Side chains at a minibinder interface with a sugar transporter subunit

A histidine, able both to pack and to form hydrogen bonds, stands beside two leucines on the helical surface considered here. It belongs to our target, the PTS lactose/cellobiose transporter subunit IIA from Eubacteriales. All structures and binding changes below are computed, not measured in the lab.

Target sequence: MADVTKLSECAMQIVTYAGCAKSCYMQALQEAKKGNWELVEPRIKEGEQFYRQAHEQHGEILLNEVNTLEPQITLLMSHAEDQIMAAELVRVLVEELIEIYTNQKGA

Starting binder, 87 residues: SPSEWVATAAGEEVVTFIGMIGELKEELAEVRRRLREAREAGDEEEAERLKRKEDILEKQLENAPIALKVMIDRFRKAFEKAIKDAQ

The two are predicted to dock like this:
């Protein structure tokens, strides 16, 4: 269960997809700043697909920890958990900033 | 492209992780120093806190080379895929 190689493979997938999600969200913000509104939603949706992949992989690990009561202690998995939270925060902030830009255009 | 995003993210994470290993080694050295000081001062609560932190850091450092090997393999595969997709 605490197979370091398998945990590392899962954690690497998590950090990679979380990173892709953050990049997509940030690019959506850049498109909004440029006024390219038609590109914003597709980029957000692409980021959400990457985030979902990271979140699902992490959920499987958390479910296993609950069943075994053995917490993750690897450096890479700790980093992966940080990156999931970072991607969620980036999405929330980007959506708020895009809303501000949209309201300024509507005003 | 999606495969280029994955390869870039993977490569960045390899570099980040190498830096995190270095930071972990420095943190472990500092925790060990503080643990010695807490024991010399008779501060048993601080010593227990630092010992638990030391144990976690030592386990993370012990496992880090295995994780790094996995990360490099994943990066190489993502890089190869991105090159193939660009053709």
């Amino acid at each position: 269960m605490a197979d370091v190689t398998k945990l590392s493979e899962c954690a690497m997938q998590i950090v990679t997809y979380a990173g892709c999600a953050k990049s997509c969200y940030m690019q959506a913000l850049q498109e909004a700043k440029k006024g390219n509104w038609e590109l914003v939603e597709p980029r957000i949706k692409e980021g959400e697909q990457f985030y979902r992949q990271a979140h699902e992989q992490h959920g499987e690990i958390l479910l296993n920890e609950v069943n075994t009561l053995e917490p993750q202690i690897t450096l890479l998995m700790s980093h992966a958990e940080d990156q999931i939270m970072a991607a969620e925060l980036v999405r929330v902030l980007v959506e708020e900033l895009i809303e501000i830009y949209t309201n300024q255009k509507g005003a | 492209s999606p495969s280029e995003w994955v390869a870039t993210a993977a490569g960045e994470e390899v570099v980040t992780f190498i830096g995190m290993i270095g930071e972990l080694k420095e943190e472990l050295a500092e925790v060990r120093r503080r643990l010695r000081e807490a024991r010399e001062a008779g501060d048993e609560e601080e010593a227990e806190r630092l010992k638990r932190k030391e144990d976690i850091l030592e386990k993370q450092l012990e496992n880090a080379p295995i994780a790094l090997k996995v990360m490099i393999d994943r990066f190489r595969k993502a890089f190869e895929k991105a090159i193939k997709d660009a053709q």

Two binder helices meet the target. Helix 1 runs from target Gln27, past Cys20 and Thr16, to that histidine, His79, and its neighbours Leu75 and Leu76. Helix 2 touches the same leucines and the target's stretch from Val4 to Met12. Each mutant is made from the best design so far, called the reference, and compared with it. Mutations are always in the binder.

We begin with L24W in helix 1, where Leu24 only grazes target Leu75. This mutant is predicted to bind more weakly than the reference and is set aside. It has no reliable bound structure, so we can only suspect that the large indole ring fits poorly.

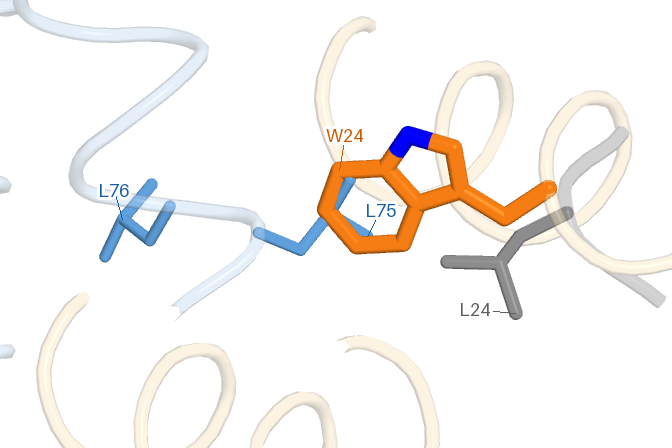
L24W laid onto the earlier design's pose near target Leu75 and Leu76, with the old side chain gray, the new one orange and target residues blue. Dashes in these pictures mark polar contacts in a single prediction; some don't hold up in repeat predictions, and the text doesn't count them.

A9V changes a helix 1 alanine that rests on target Thr16. The sequence containing it is modelled as binding more tightly and becomes the reference. Val9 keeps that contact and adds target Gly19 and Cys20. Glycine leaves a hollow on a helix surface, which valine's branched side chain probably helps fill.

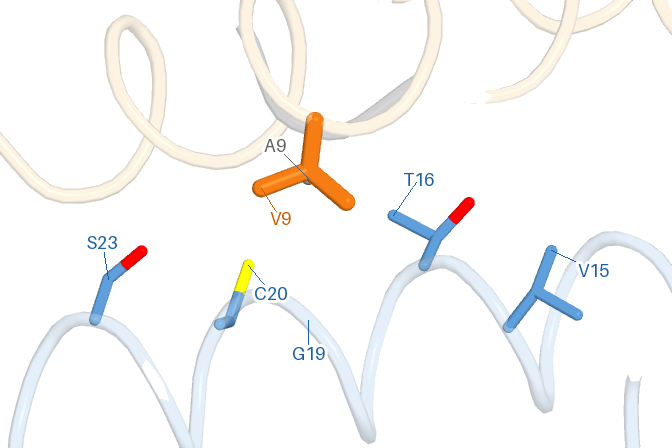
A9V beside target Val15, Thr16, Gly19, Cys20 and Siter23's neighbouring helix surface.

M20T replaces the helix 1 methionine lying across target Leu75 and His79. The predicted effect on affinity is strongly detrimental, so Met20 stays. The mutant cannot be placed on the target with confidence. Short, polar threonine probably cannot span both residues as methionine does.

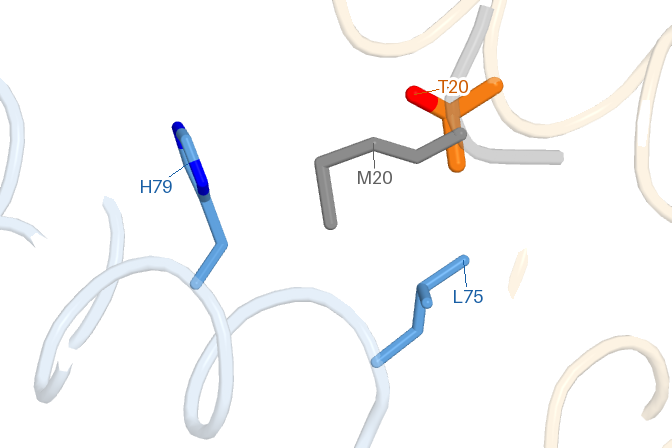
M20T with target Leu75 and His79.

W5M alters a tryptophan early in helix 1 that leans on target Ser23 and Gln27. In predicted binding, it makes the binder superior to the reference, and it is carried forward. Met5 lies against target Cys20 and Cys24 instead, while binder Val6 trades target Thr16 for Phe50. A flexible, nonpolar chain plausibly suits these cysteines better than the ring suited its polar partners.

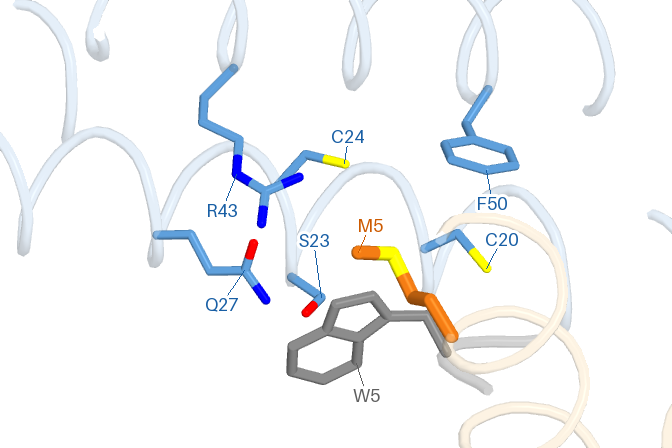
W5M among target Cys20, Ser23, Cys24, Gln27 and Phe50.

M5H and V70S come together. Met5 touches the two target cysteines, and Val70, in helix 2, touches target Ser8 and Glu9. This variant is expected to lose a great deal of affinity, and neither mutation is kept. No dependable complex emerges. Both mutations put polar groups where nonpolar ones were packed, a likely cost that we cannot divide between them.

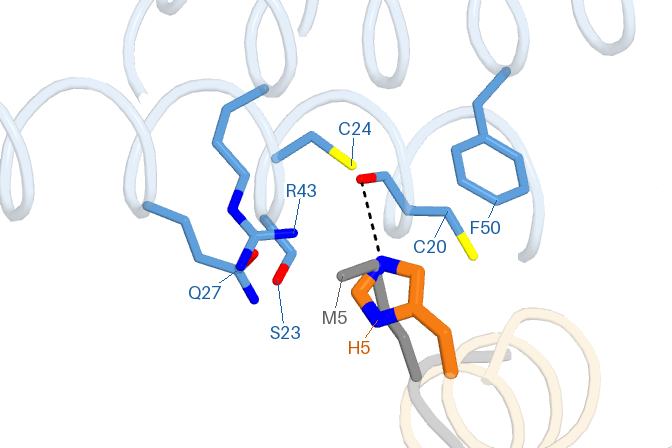
M5H among target Cys20, Ser23, Cys24, Gln27 and Phe50.

Now take K59L with R74F, both in helix 2. Lys59 has no lasting contact with the target, whereas Arg74 lies along target Met12 and Gln13. This mutant is computed to bind more strongly, and both mutations enter the reference. Phe74 keeps the arginine's partners and adds target Thr16, Leu59 still has no steady partner, and binder Gln60 picks up target Thr74. Broader packing by the ring is an appealing explanation, but neither mutation is tested alone.

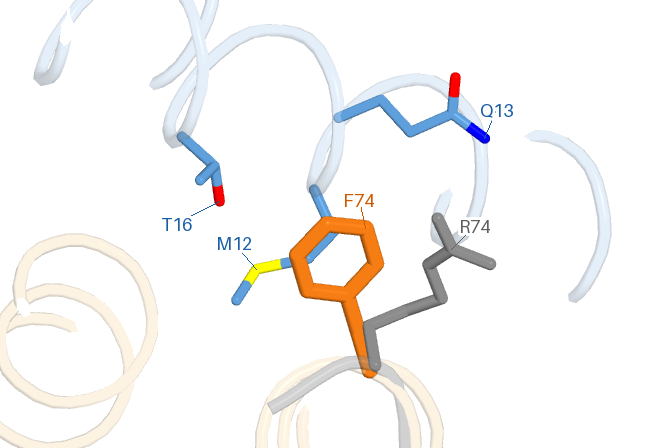
R74F with target Met12, Gln13 and Thr16.

A10L enlarges a helix 1 alanine that just brushes target Met12 and Thr16. The resulting sequence is predicted to bind more loosely, so Ala10 remains. Leu10 presses on target Thr16, and binder Val9 loses its contact there. Binder Val6 and Val70 also lose partners, although Met5 and Phe74 gain some. The leucine seems to crowd a close approach between helices and shift its neighbours.

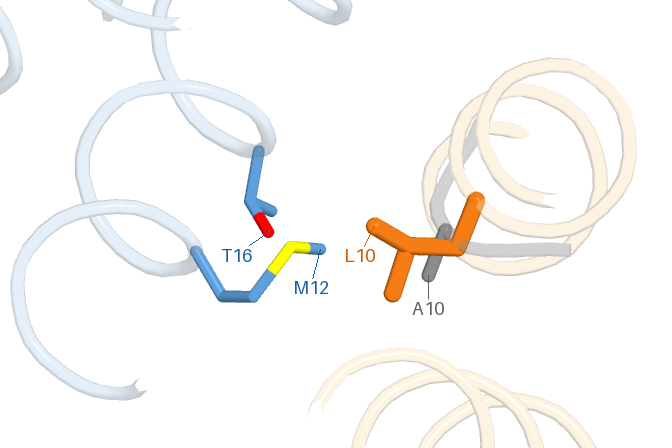
A10L with target Met12 and Thr16.

I21V is paired with F79V. Ile21, in helix 1, scarcely reaches target Leu75, and Phe79, in helix 2, has no consistent target partner. The computed effect on affinity is beneficial, and the reference takes both. The valines engage the target no more than their predecessors did, so the contacts do not explain this result.

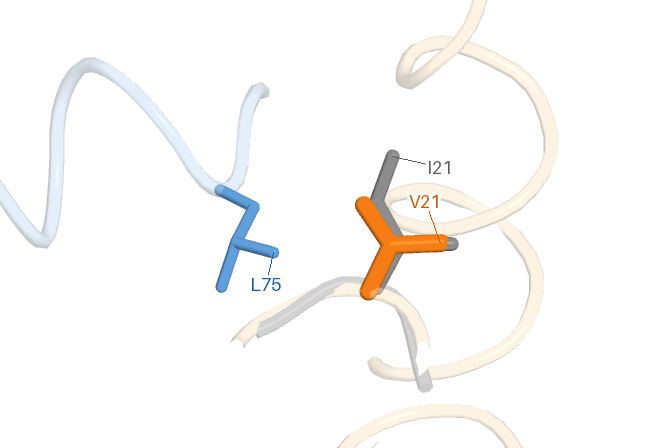
I21V near target Leu75.

E13Y replaces the helix 1 glutamate that rests on target Val15 and hydrogen bonds to target His79. For binding, it is predicted to make the binder far inferior to the reference, and it is dropped. Tyr13 touches both residues but lacks the hydrogen bond, and binder Ala67 leaves target Leu76. Packing on the histidine apparently cannot replace a carboxylate's polar interaction with it.

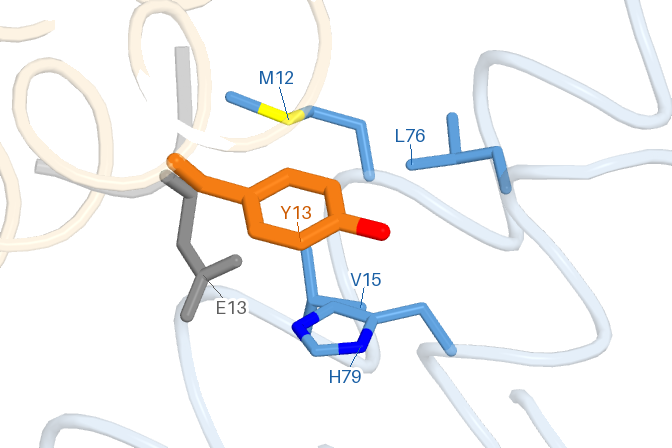
E13Y with target Met12, Val15, Leu76 and His79.

Next are V9S and A67L. Val9 covers target Thr16, Gly19 and Cys20, while Ala67, in helix 2, meets target Leu76. The variant is expected to lose much affinity, and the reference stands. Ser9 touches target Thr16 and hydrogen bonds to its backbone but gives up the other partners. Leu67 still meets target Leu76, yet helix 2 loses contacts with target Val4 and Leu75 and gains others at Pro71 and Gln72. An emptied hollow, a displaced helix or both may be responsible.

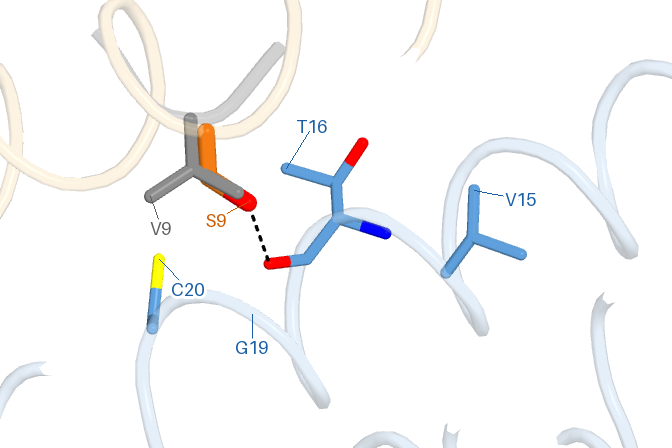
V9S with target Val15, Thr16, Gly19 and Cys20.

V70L lengthens the helix 2 valine that sits against target Thr5, Ser8 and Glu9. This mutant is modelled as binding more weakly than the reference and is not retained. Leu70 has the same partners, but binder Ile66 loses target Thr5. Perhaps the extra length holds the helices slightly apart.

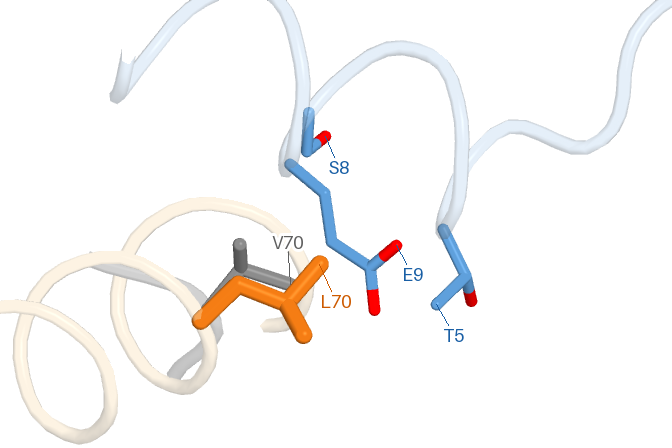
V70L with target Thr5, Ser8 and Glu9.

L24M returns to Leu24, which in the current reference rests against target Leu75. The sequence containing methionine is predicted to bind more loosely, so leucine stays. Met24 also reaches target Leu75, but binder Gln60 no longer does. Taken with the tryptophan mutant, this suggests that leucine's compact shape matters as well as its hydrophobicity.

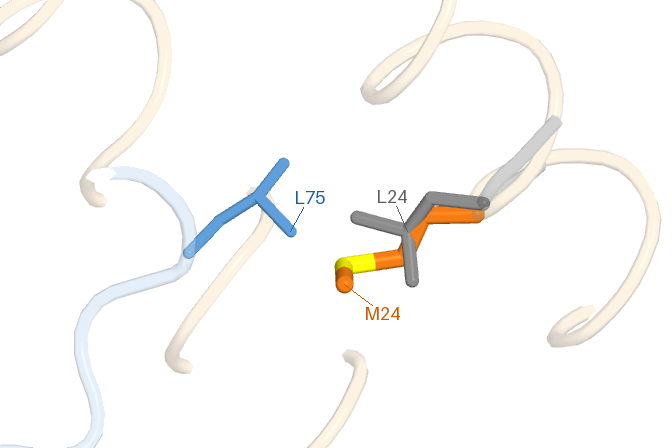
L24M beside target Leu75.

E13F puts a purely nonpolar ring in place of Glu13, the partner of target Val15 and His79. The expected effect on affinity is strongly detrimental, and Glu13 is retained. Phe13 contacts target Met12, Val15, Leu76 and His79, while binder Gln60 loses target Leu75. Even this wider packing does not seem to repay the missing hydrogen bond.

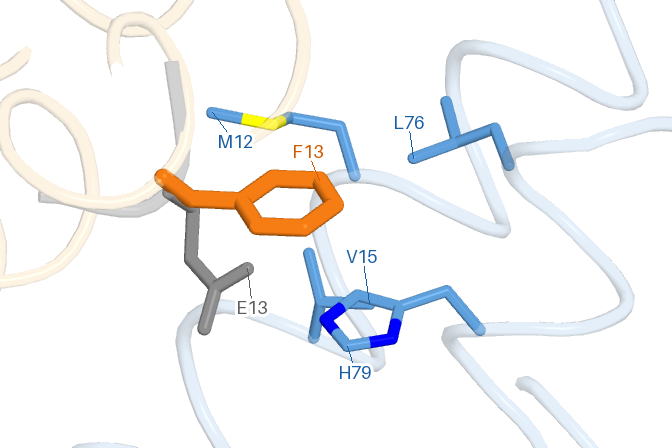
E13F with target Met12, Val15, Leu76 and His79.

E13I offers a smaller, branched replacement for the same glutamate between target Val15 and His79. In modelled binding, this mutant is far inferior to the reference and is set aside. Ile13 touches target Met12, Val15 and Thr16 but not the histidine, and binder Gln60 and Ala67 lose target Leu75 and Leu76, respectively. Aromatic bulk therefore cannot explain every result here, and the lost hydrogen bond is the likelier common cause.

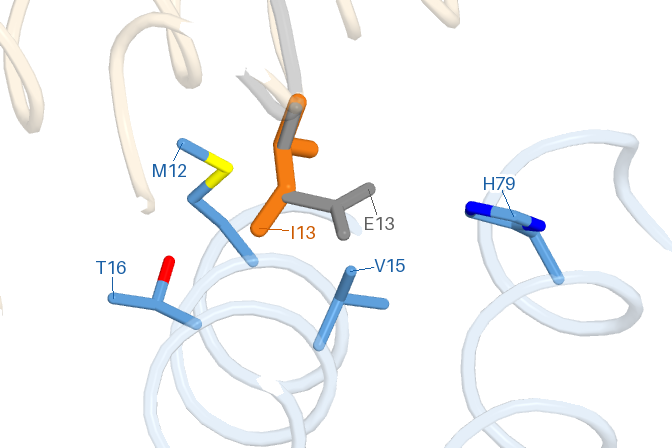
E13I with target Met12, Val15, Thr16 and His79.

A10L is now made in a reference that includes I21V and F79V, with Ala10 still only skimming target Met12 and Thr16. The variant is predicted to lose affinity by a large margin and is not kept. Leu10 again takes target Thr16 from binder Val9, and binder Val6 loses target Cys20 and Phe50. Binder Met5 and Phe74 gain contacts, but crowding again appears to outweigh such gains.

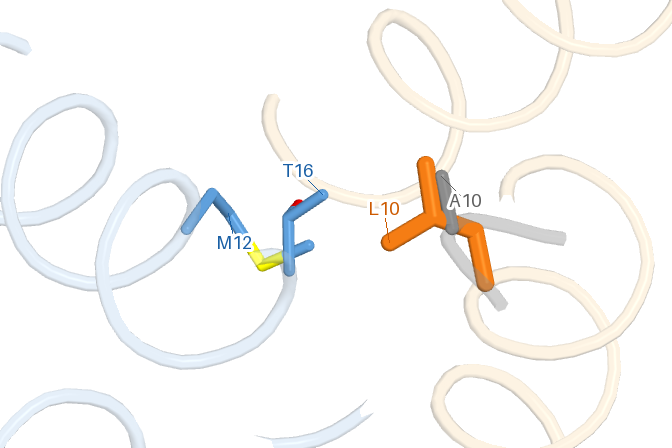
A10L beside target Met12 and Thr16.

P2H changes the proline at the start of helix 1, which lightly touches target Glu46 and Phe50. This mutant is computed to bind about as strongly as the reference, which stays unchanged. His2 settles against target Phe50 while binder Val6 loses target Cys20, so gain and loss may cancel.

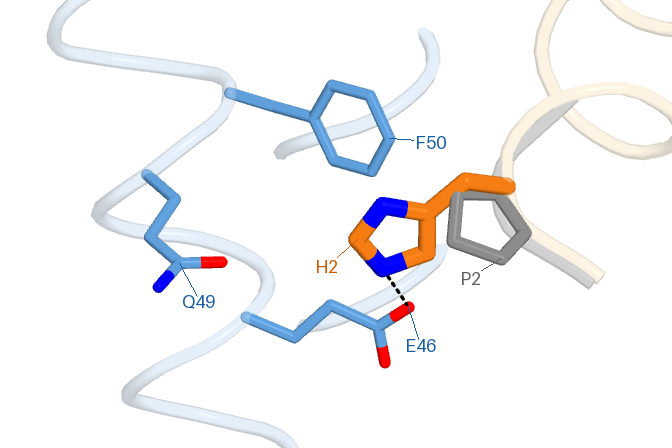
P2H with target Glu46, Gln49 and Phe50.

The best design in the series carries W5M, A9V, I21V, K59L, R74F and F79V. It is predicted to bind far better than the starting binder, with a confidently modelled interface.

Final sequence: SPSEMVATVAGEEVVTFIGMVGELKEELAEVRRRLREAREAGDEEEAERLKRKEDILELQLENAPIALKVMIDFFRKAVEKAIKDAQ

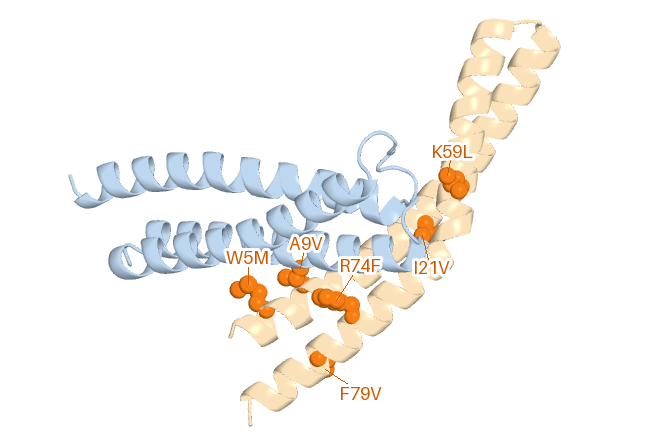
The whole final complex, with the target pale blue, the binder pale orange and side chains that differ from the start as orange spheres.

For this target, the predictions favor largely nonpolar packing around a polar anchor, the hydrogen bond from binder Glu13 to target His79. On helix 1, they favor flexible Met5 against target Cys20 and Cys24, branched Val9 over target Gly19, and small Ala10 near target Thr16. Long Met20 bridges target Leu75 and His79, with binder Leu24 beside the same leucine. Binder Val6 and Phe17 also carry the interface, though neither is varied.

On helix 2, the favored design places Ala67 and Met71 on target Leu76, compact Val70 against target Thr5, Ser8 and Glu9, and Phe74 across target Met12, Gln13 and Thr16. Binder Gln60 and Asn63 hydrogen bond to the backbone of target loop residues Gln72 and Ile73. Of these positions, only 70 is varied alone, so the other preferences are less certain.

The predictions argue against trading the binder's Glu13 for aromatic or aliphatic packing, shortening Met20 to a polar residue, or putting larger or longer side chains at positions 10, 24 and 70. Paired mutations also cast doubt on polar residues at 5, 9 and 70 and on bulk at 67. An added contact is best judged together with whatever it displaces.